The starting design is a 71-residue helical minibinder against a C2 Aida-type domain-containing protein from Trichoplax, possibly a single domain of that protein.

Target sequence: MDNGTKLHLSSSSGHHLYVCILKIQVKNATQIVDPYITVSLKDRQGMDLCDIQNTPIATIKEGNEIYFNNNIAIPIPLTKVPKDAAIFFELKHFKVKKKSTSIKCFAFLEENQMKEGHVCTELYKKPVDYKRRKLSLLTSQPVFLHLDLAIV

Starting binder: NAARRYGRRFLRNMRQSFEREADFRQFARIFEEVLETEIVKHAGSGMSAEALVQRVWRKAMKIFILEEEAQ

Computed backbone of the complex, before any changes:
Amino acid sequence: MDNGTKLHLSSSSGHHLYVCILKIQVKNATQIVDPYITVSLKDRQGMDLCDIQNTPIATIKEGNEIYFNNNIAIPIPLTKVPKDAAIFFELKHFKVKKKSTSIKCFAFLEENQMKEGHVCTELYKKPVDYKRRKLSLLTSQPVFLHLDLAIV
Amino acid sequence: NAARRYGRRFLRNMRQSFEREADFRQFARIFEEVLETEIVKHAGSGMSAEALVQRVWRKAMKIFILEEEAQ
Repeated sequence: MDNGTKLHLSSSSGHHLYVCILKIQVKNATQIVDPYITVSLKDRQGMDLCDIQNTPIATIKEGNEIYFNNNIAIPIPLTKVPKDAAIFFELKHFKVKKKSTSIKCFAFLEENQMKEGHVCTELYKKPVDYKRRKLSLLTSQPVFLHLDLAIV
Repeated sequence: NAARRYGRRFLRNMRQSFEREADFRQFARIFEEVLETEIVKHAGSGMSAEALVQRVWRKAMKIFILEEEAQ
């Protein structure tokens, strides 16, 4: 089982999306313990289309920003990604008092946004809603998950 | 040059994305070559270091993946 980042995929069945997770803007970033992002590709019903992936724990935290600079390869070709599917990005951290990992917030990138270039996605309060019906912004401030996308 | 400094730091931080050191070294070689080309190409354009390095990353990923497939 491999929860790490995979950068090379076969192109025999079409082009793949590669995502560089640049940074996430969250209040009091330097106080967040062992932050990492779980990446999943969900269909319209919230079912996984491929194995989930986790970033390494980020070590660079400055002010209200956590820097990842981590590459994620989406292992199915774009032609096989269903309409209304989305990639979910769940920021997780260690809660010292509870001695457990918890989700802090989440973002998503819908199929129609899977295009080359820089994209910023809004951050939403837990619990994660894979069907995207009851979304509540994490904050009224303009904070985002920053991604850069390549299609190869 | 600010883009060169930013690009090298970006690349350094990306080591964790590569399981094997040899793959990182191949990607890094491509990245640095593309970085120098893009710096010259966009000289005087007003493009930020971040935007330029994102373009470099996209191009370097494409070259890296295509070279791996050719082998």

The binder rests its first and third helices against the target's strands. Helix 1 runs past target Asn69, Asn70 and Asn71, and the loop after it reaches target Leu7. Helix 3 crosses a surface that includes target Tyr18, Cys20 and Asp148 through Ala150. All structures here, and all verdicts on whether binding rises, falls or holds, are computed rather than measured.

## Mutant 1: S17N

Binder Ser17, in helix 1, hydrogen-bonds to target Asn70 and the backbone of Asn71. Predicted binding strength for S17N is far lower than for the starting design, which remains the running best. Asparagine keeps the backbone bond but only packs against Asn70. The site probably suits a small hydroxyl better than a longer amide.

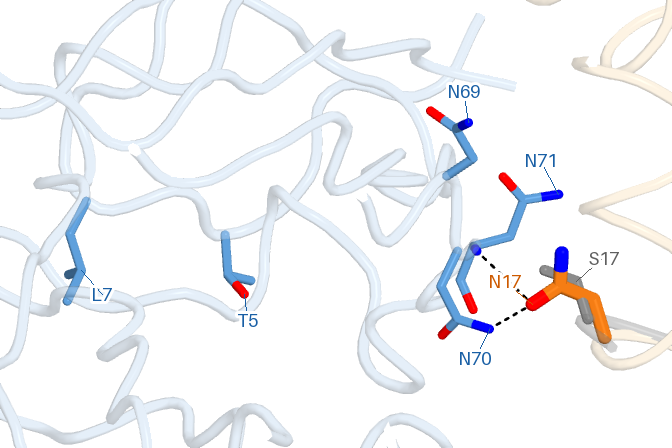
S17N near target Asn70 and Asn71, with the old side chain in gray, the new one in orange and target residues in blue. Only one of the repeated predictions is pictured each time, with dashes for its possible hydrogen bonds; the text follows the consensus of the predictions, so the two can differ.

## Mutant 2: N13Q

Binder Asn13, a turn earlier in helix 1, rests against target Asn69. With N13Q in place, the target is predicted to be engaged better, and this mutant becomes the running best. Glutamine hydrogen-bonds to target Asn69 and the backbone of Tyr67, and also touches Ile60. Its extra methylene likely brings the amide within reach of these partners.

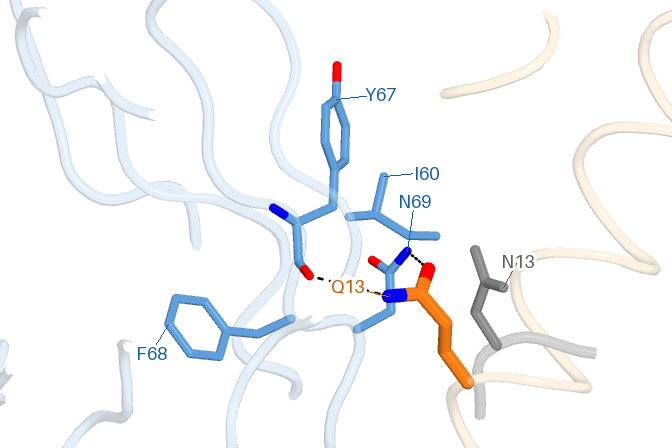
N13Q with target Ile60, Tyr67 and Asn69.

## Mutant 3: E68N

Binder Glu68, near the end of helix 3, lies against target His8. E68N is expected to leave the binder about as able to bind, and is not kept. Asparagine only grazes His8, while binder Glu69 picks up hydrogen bonds to target Ser11. Either these changes offset each other or this edge of the interface contributes little.

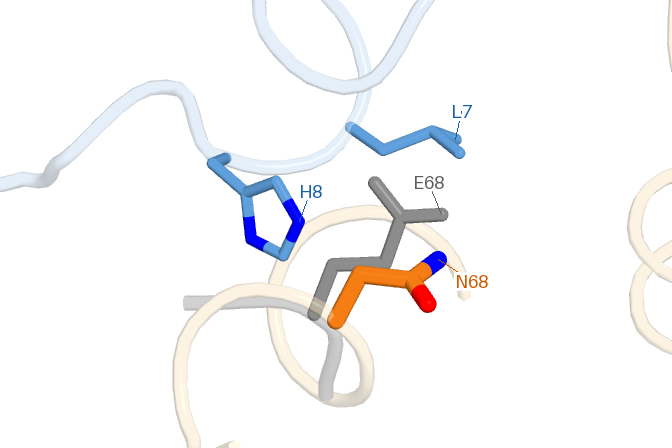
E68N beside target Leu7 and His8.

## Mutant 4: M14K

Binder Met14, in helix 1, packs against target Asn71. The computed call for M14K is much weaker binding than the running best. The mutant has no reliable pose, so its contacts are unknown. One possibility is that lysine puts a charge where a nonpolar side chain is needed between binder and target.

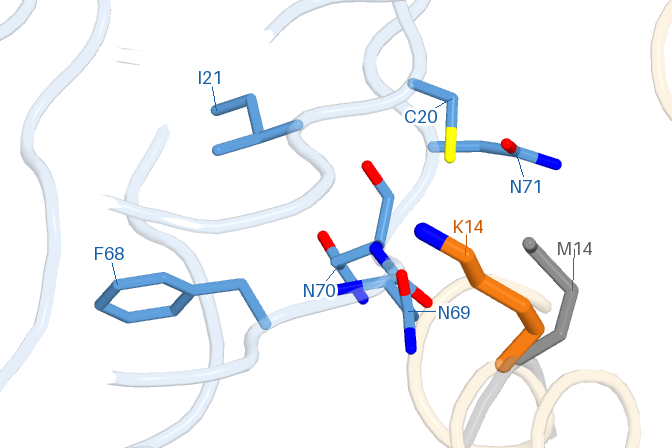
M14K laid onto the earlier design's pose, near target Cys20 and Asn69 through Asn71.

## Mutant 5: W57R

Binder Trp57, in helix 3, covers target Tyr18, Val19, Cys20, Asp148, Leu149 and Ala150, and hydrogen-bonds to Asn71. W57R produces weaker predicted binding and is set aside. Arginine still bonds to Asn71 and adds a salt bridge and a backbone hydrogen bond with Asp148, but its packing shrinks to Cys20 and Asp148. The new polar contacts apparently cannot replace a broad ring on this largely nonpolar patch.

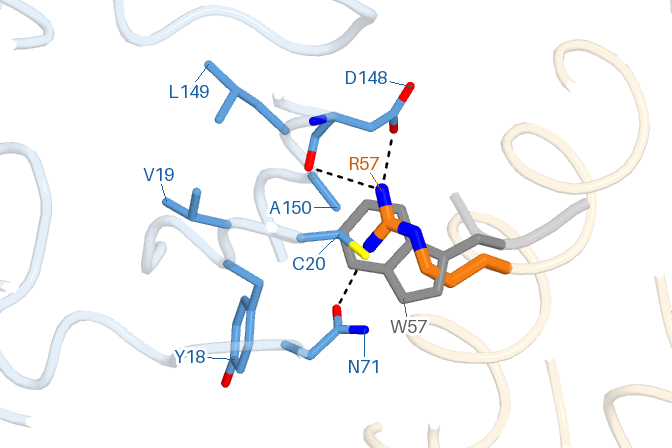
W57R over target Tyr18, Cys20, Asn71 and Asp148.

## Mutant 6: E19P and R58Y

Binder Glu19, in the loop, hardly touches target Thr5, while binder Arg58, in helix 3, meets Gly117 and forms a salt bridge with Asp148. Computed binding strength for E19P with R58Y is far lower than for the running best. No dependable pose emerges. Tyrosine cannot make the salt bridge and proline restricts the loop's backbone, so either substitution could be responsible.

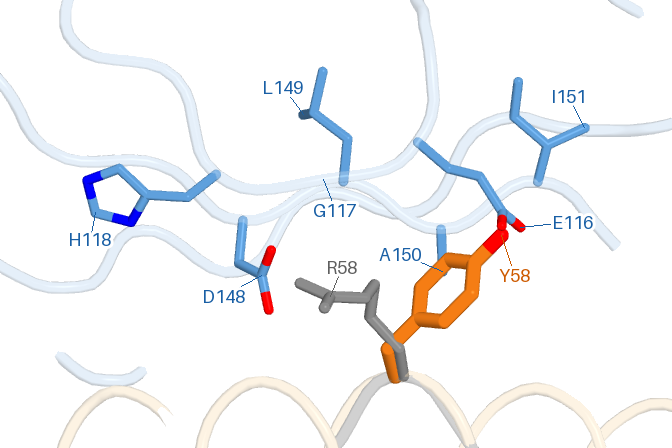
R58Y laid onto the earlier design's pose, near target Gly117 and Asp148.

## Mutant 7: M14H

M14H again replaces the binder methionine that sits against target Asn71. With histidine in place, the target is predicted to be engaged far worse than by the running best. The placement is again uncertain. Histidine and lysine differ in shape but are both more polar than methionine, which suggests a need for a flexible, nonpolar side chain.

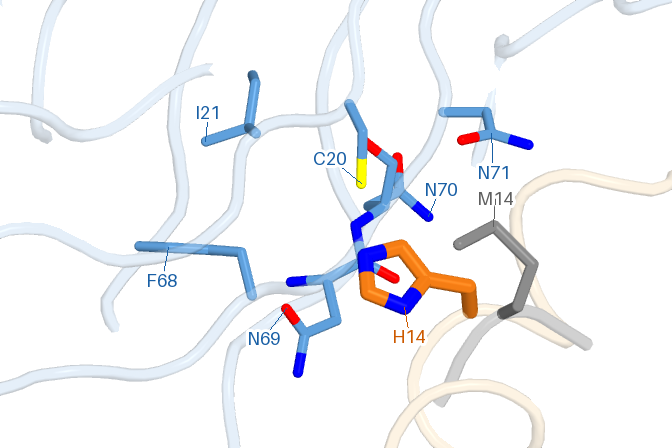
M14H laid onto the earlier design's pose, near target Cys20 and Asn69 through Asn71.

## Mutant 8: S17T

S17T adds a methyl group to the binder serine that bonds to target Asn70 and Asn71. It is expected to leave the binder less able to bind, so serine stays. Threonine keeps both hydrogen bonds and gains packing and a backbone bond with target Leu7, so the contacts do not explain the drop. Space may be tight, with the retained hydroxyl making threonine less costly than asparagine.

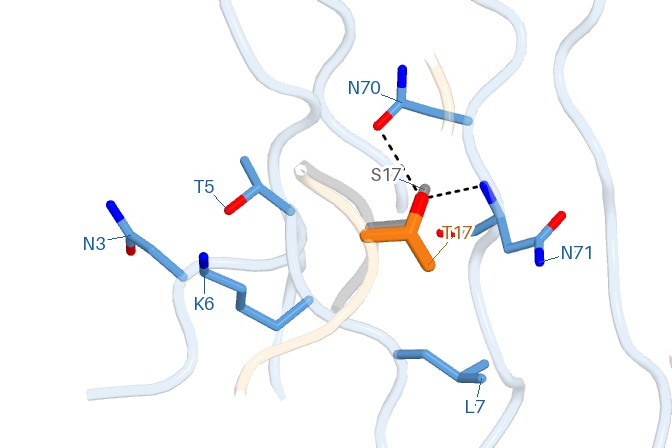
S17T among target Leu7, Asn70 and Asn71.

## Mutant 9: K62R

Binder Lys62, in helix 3, forms a salt bridge with target Glu116 and leans on Val152. The predicted call for K62R is greatly weakened binding relative to the running best. The complex cannot be modelled with confidence. Since the charge is preserved, arginine's bulkier tip may be the difficulty, though there are no contacts to confirm it.

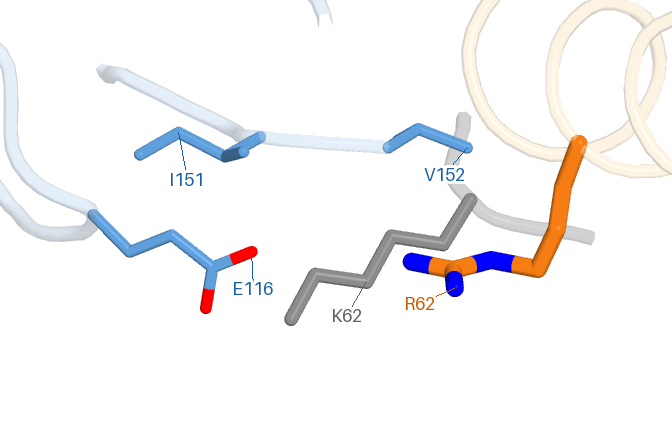
K62R near target Glu116 and Val152.

## Mutant 10: S17Q and F64Q

These substitutions replace binder Ser17, bonded to target Asn70 and Asn71, and binder Phe64, which lies against target His8 from helix 3. Together they produce much weaker predicted binding, and neither is kept. Gln17 bonds to the backbones of target Asn69 and Asn71 but loses the bond to Asn70, while Gln64 makes no lasting contact. The result fits a preference for serine at 17, although losing the phenylalanine may also matter.

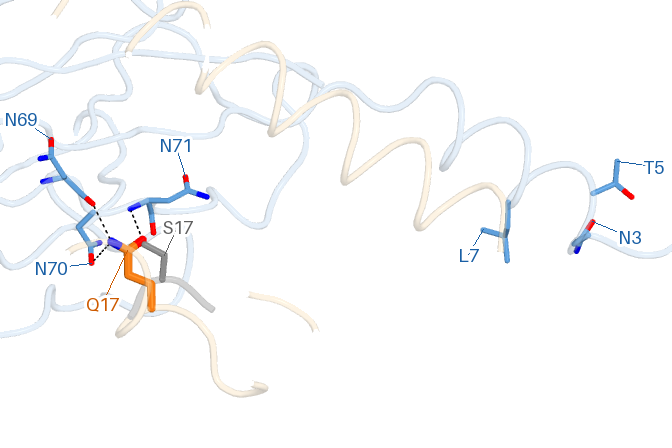
S17Q near target Asn69, Asn70 and Asn71.

## Mutant 11: F18Y and I65V

Binder Phe18, in the loop, touches target Leu7, and binder Ile65, in helix 3, packs against target Tyr18 and Val152. Predicted binding strength for F18Y with I65V is higher, and both join N13Q in the running best. Each new residue keeps its predecessor's partners, while binder Trp57 loses its hydrogen bond to target Asn71. The contacts do not account for the gain, and neither substitution can be credited alone.

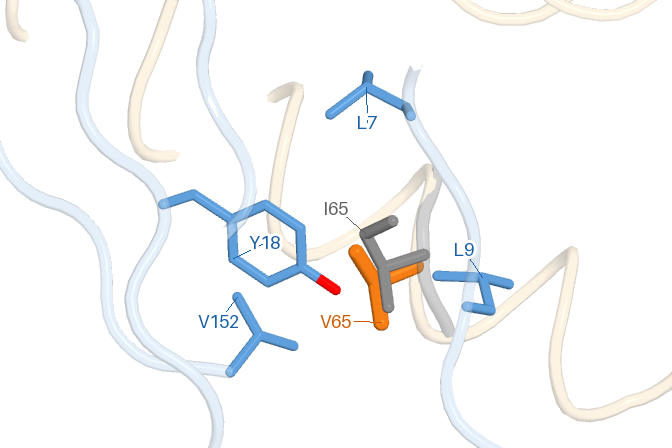
I65V with target Tyr18 and Val152.

## Mutant 12: E68D

In the running best, binder Glu68 now rests against target Leu9. With E68D in place, the target is predicted to be engaged about as well, and glutamate is retained. The shorter aspartate still reaches Leu9. Taken with E68N, this suggests that neither length nor charge matters much here.

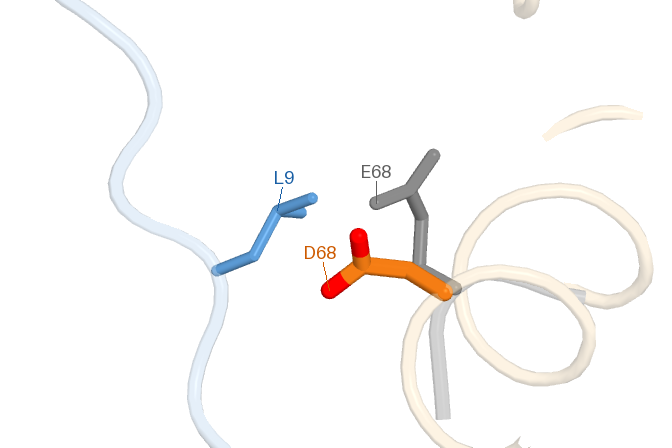
E68D beside target Leu9.

## Mutant 13: E50K

Binder Glu50, in helix 3, forms a salt bridge with target Lys23. E50K is expected to leave the binder less able to bind than the running best. The new lysine sits close to Lys23, so an attraction between opposite charges probably gives way to repulsion.

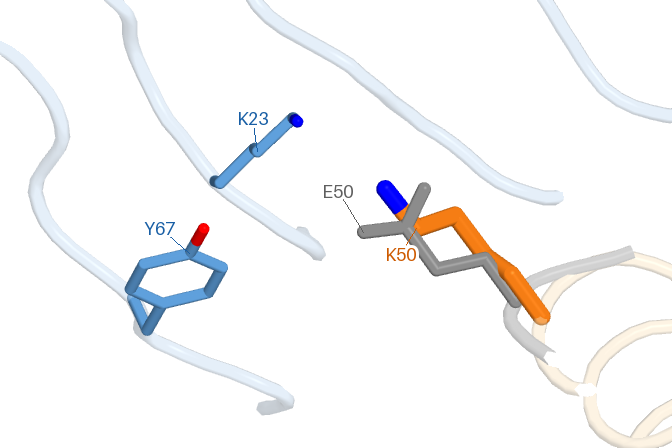
E50K near target Lys23 and Tyr67.

## Mutant 14: Y18S

Binder Tyr18 packs against target Leu7 from the loop. The computed call for Y18S is weakened binding, so tyrosine stays. Serine scarcely reaches Leu7, and neighboring binder Ser17 loses its bond to target Asn70, although binder Gln13 and Met14 gain backbone bonds. The aromatic ring may help hold the end of helix 1 in position.

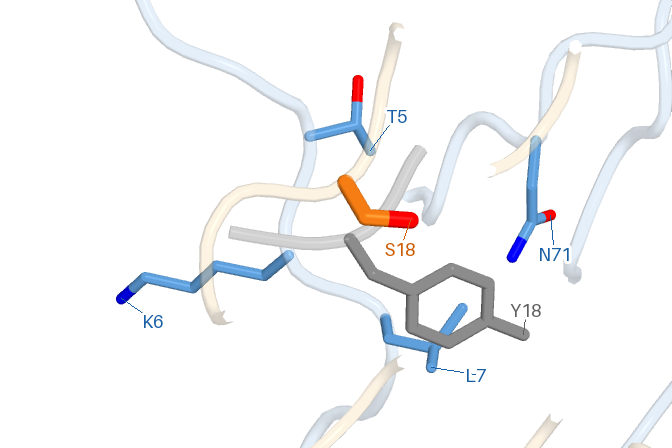
Y18S near target Leu7 and Asn71.

## Mutant 15: Y18Q and M61L

This mutant changes binder Tyr18, next to target Leu7, and binder Met61, which meets the target's own Tyr18 from helix 3. The pair produces weaker predicted binding and is not carried forward. Gln18 still touches Leu7 and Leu61 adds target Val152, but binder Ser17 loses its bonds to Asn70 and Asn71. As with Y18S, removing the ring may unsettle that neighbor, though M61L could share the blame.

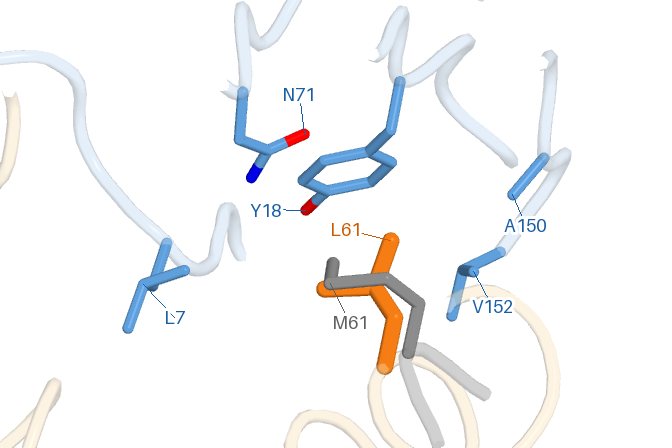
M61L with target Tyr18 and Val152.

## Mutant 16: Q54A

Binder Gln54, in helix 3, packs against target Leu22, His118 and Asp148 and hydrogen-bonds to His118. Predicted binding strength for Q54A is higher, making it the running best. Alanine gives up His118 but still touches Leu22 and Asp148. In helix 1, Tyr6 gains a hydrogen bond to target Asn69 and Gln13 a backbone bond to Asn70, while the loop's Tyr18 leaves Leu7. A small, helix-favoring residue may let the binder settle more favorably.

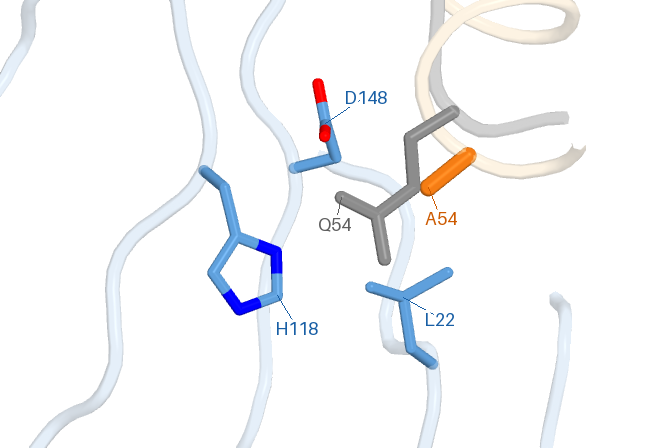
Q54A with target Leu22, His118 and Asp148.

## Mutant 17: F10T

Binder Phe10, in helix 1, packs against target Cys20 and Asn69. With F10T in place, the target is predicted to be engaged far worse than by the running best. Threonine reaches only Asn69. Binder Tyr6 loses its bond to Asn69 and binder Arg9 its salt bridge with Glu62, despite new contacts around the loop. The ring probably anchors this stretch of helix by filling the space over Cys20.

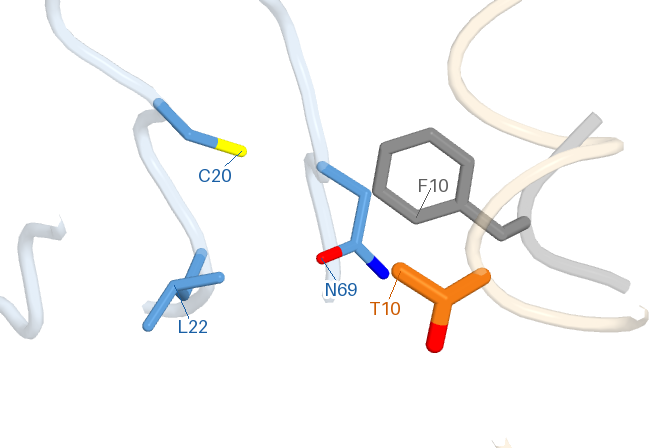
F10T near target Cys20, Leu22 and Asn69.

## What the target wants

The best design overall is mutant 16, carrying N13Q, F18Y, Q54A and I65V. It is predicted to bind far better than the start, with a confidently modelled interface.

Final binder: NAARRYGRRFLRQMRQSYEREADFRQFARIFEEVLETEIVKHAGSGMSAEALVARVWRKAMKIFVLEEEAQ

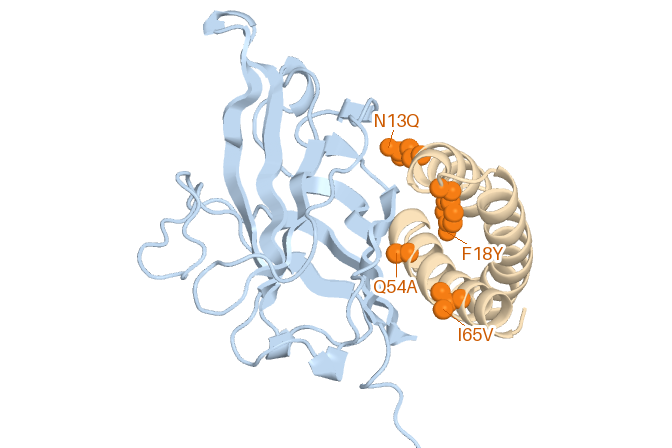
The final complex, with the target in pale blue, the binder in pale orange and the side chains that differ from the start as orange spheres.

The predictions favor large aromatic residues at binder positions 10 and 57, covering target Cys20 and its surroundings, with methionine at 14. Along target Tyr67 through Asn71, they favor hydrogen bonders of the right length: glutamine at binder position 13 and serine at 17. Alanine is preferred to glutamine at 54. Binder Tyr18 and Val65 are supported as a pair, with an aromatic residue apparently useful at 18, while position 68 tolerates the polar alternatives tried.

The favored design also matches the target's charges, setting binder Glu50 against Lys23, Lys62 against Glu116, Arg58 against Asp148 and Arg9 against Glu62, though only the first two were changed on their own. The predictions argue against giving up the rings at binder positions 10, 18 and 57, placing polar residues at 14, enlarging 17, putting a positive charge at 50 or swapping lysine for arginine at 62.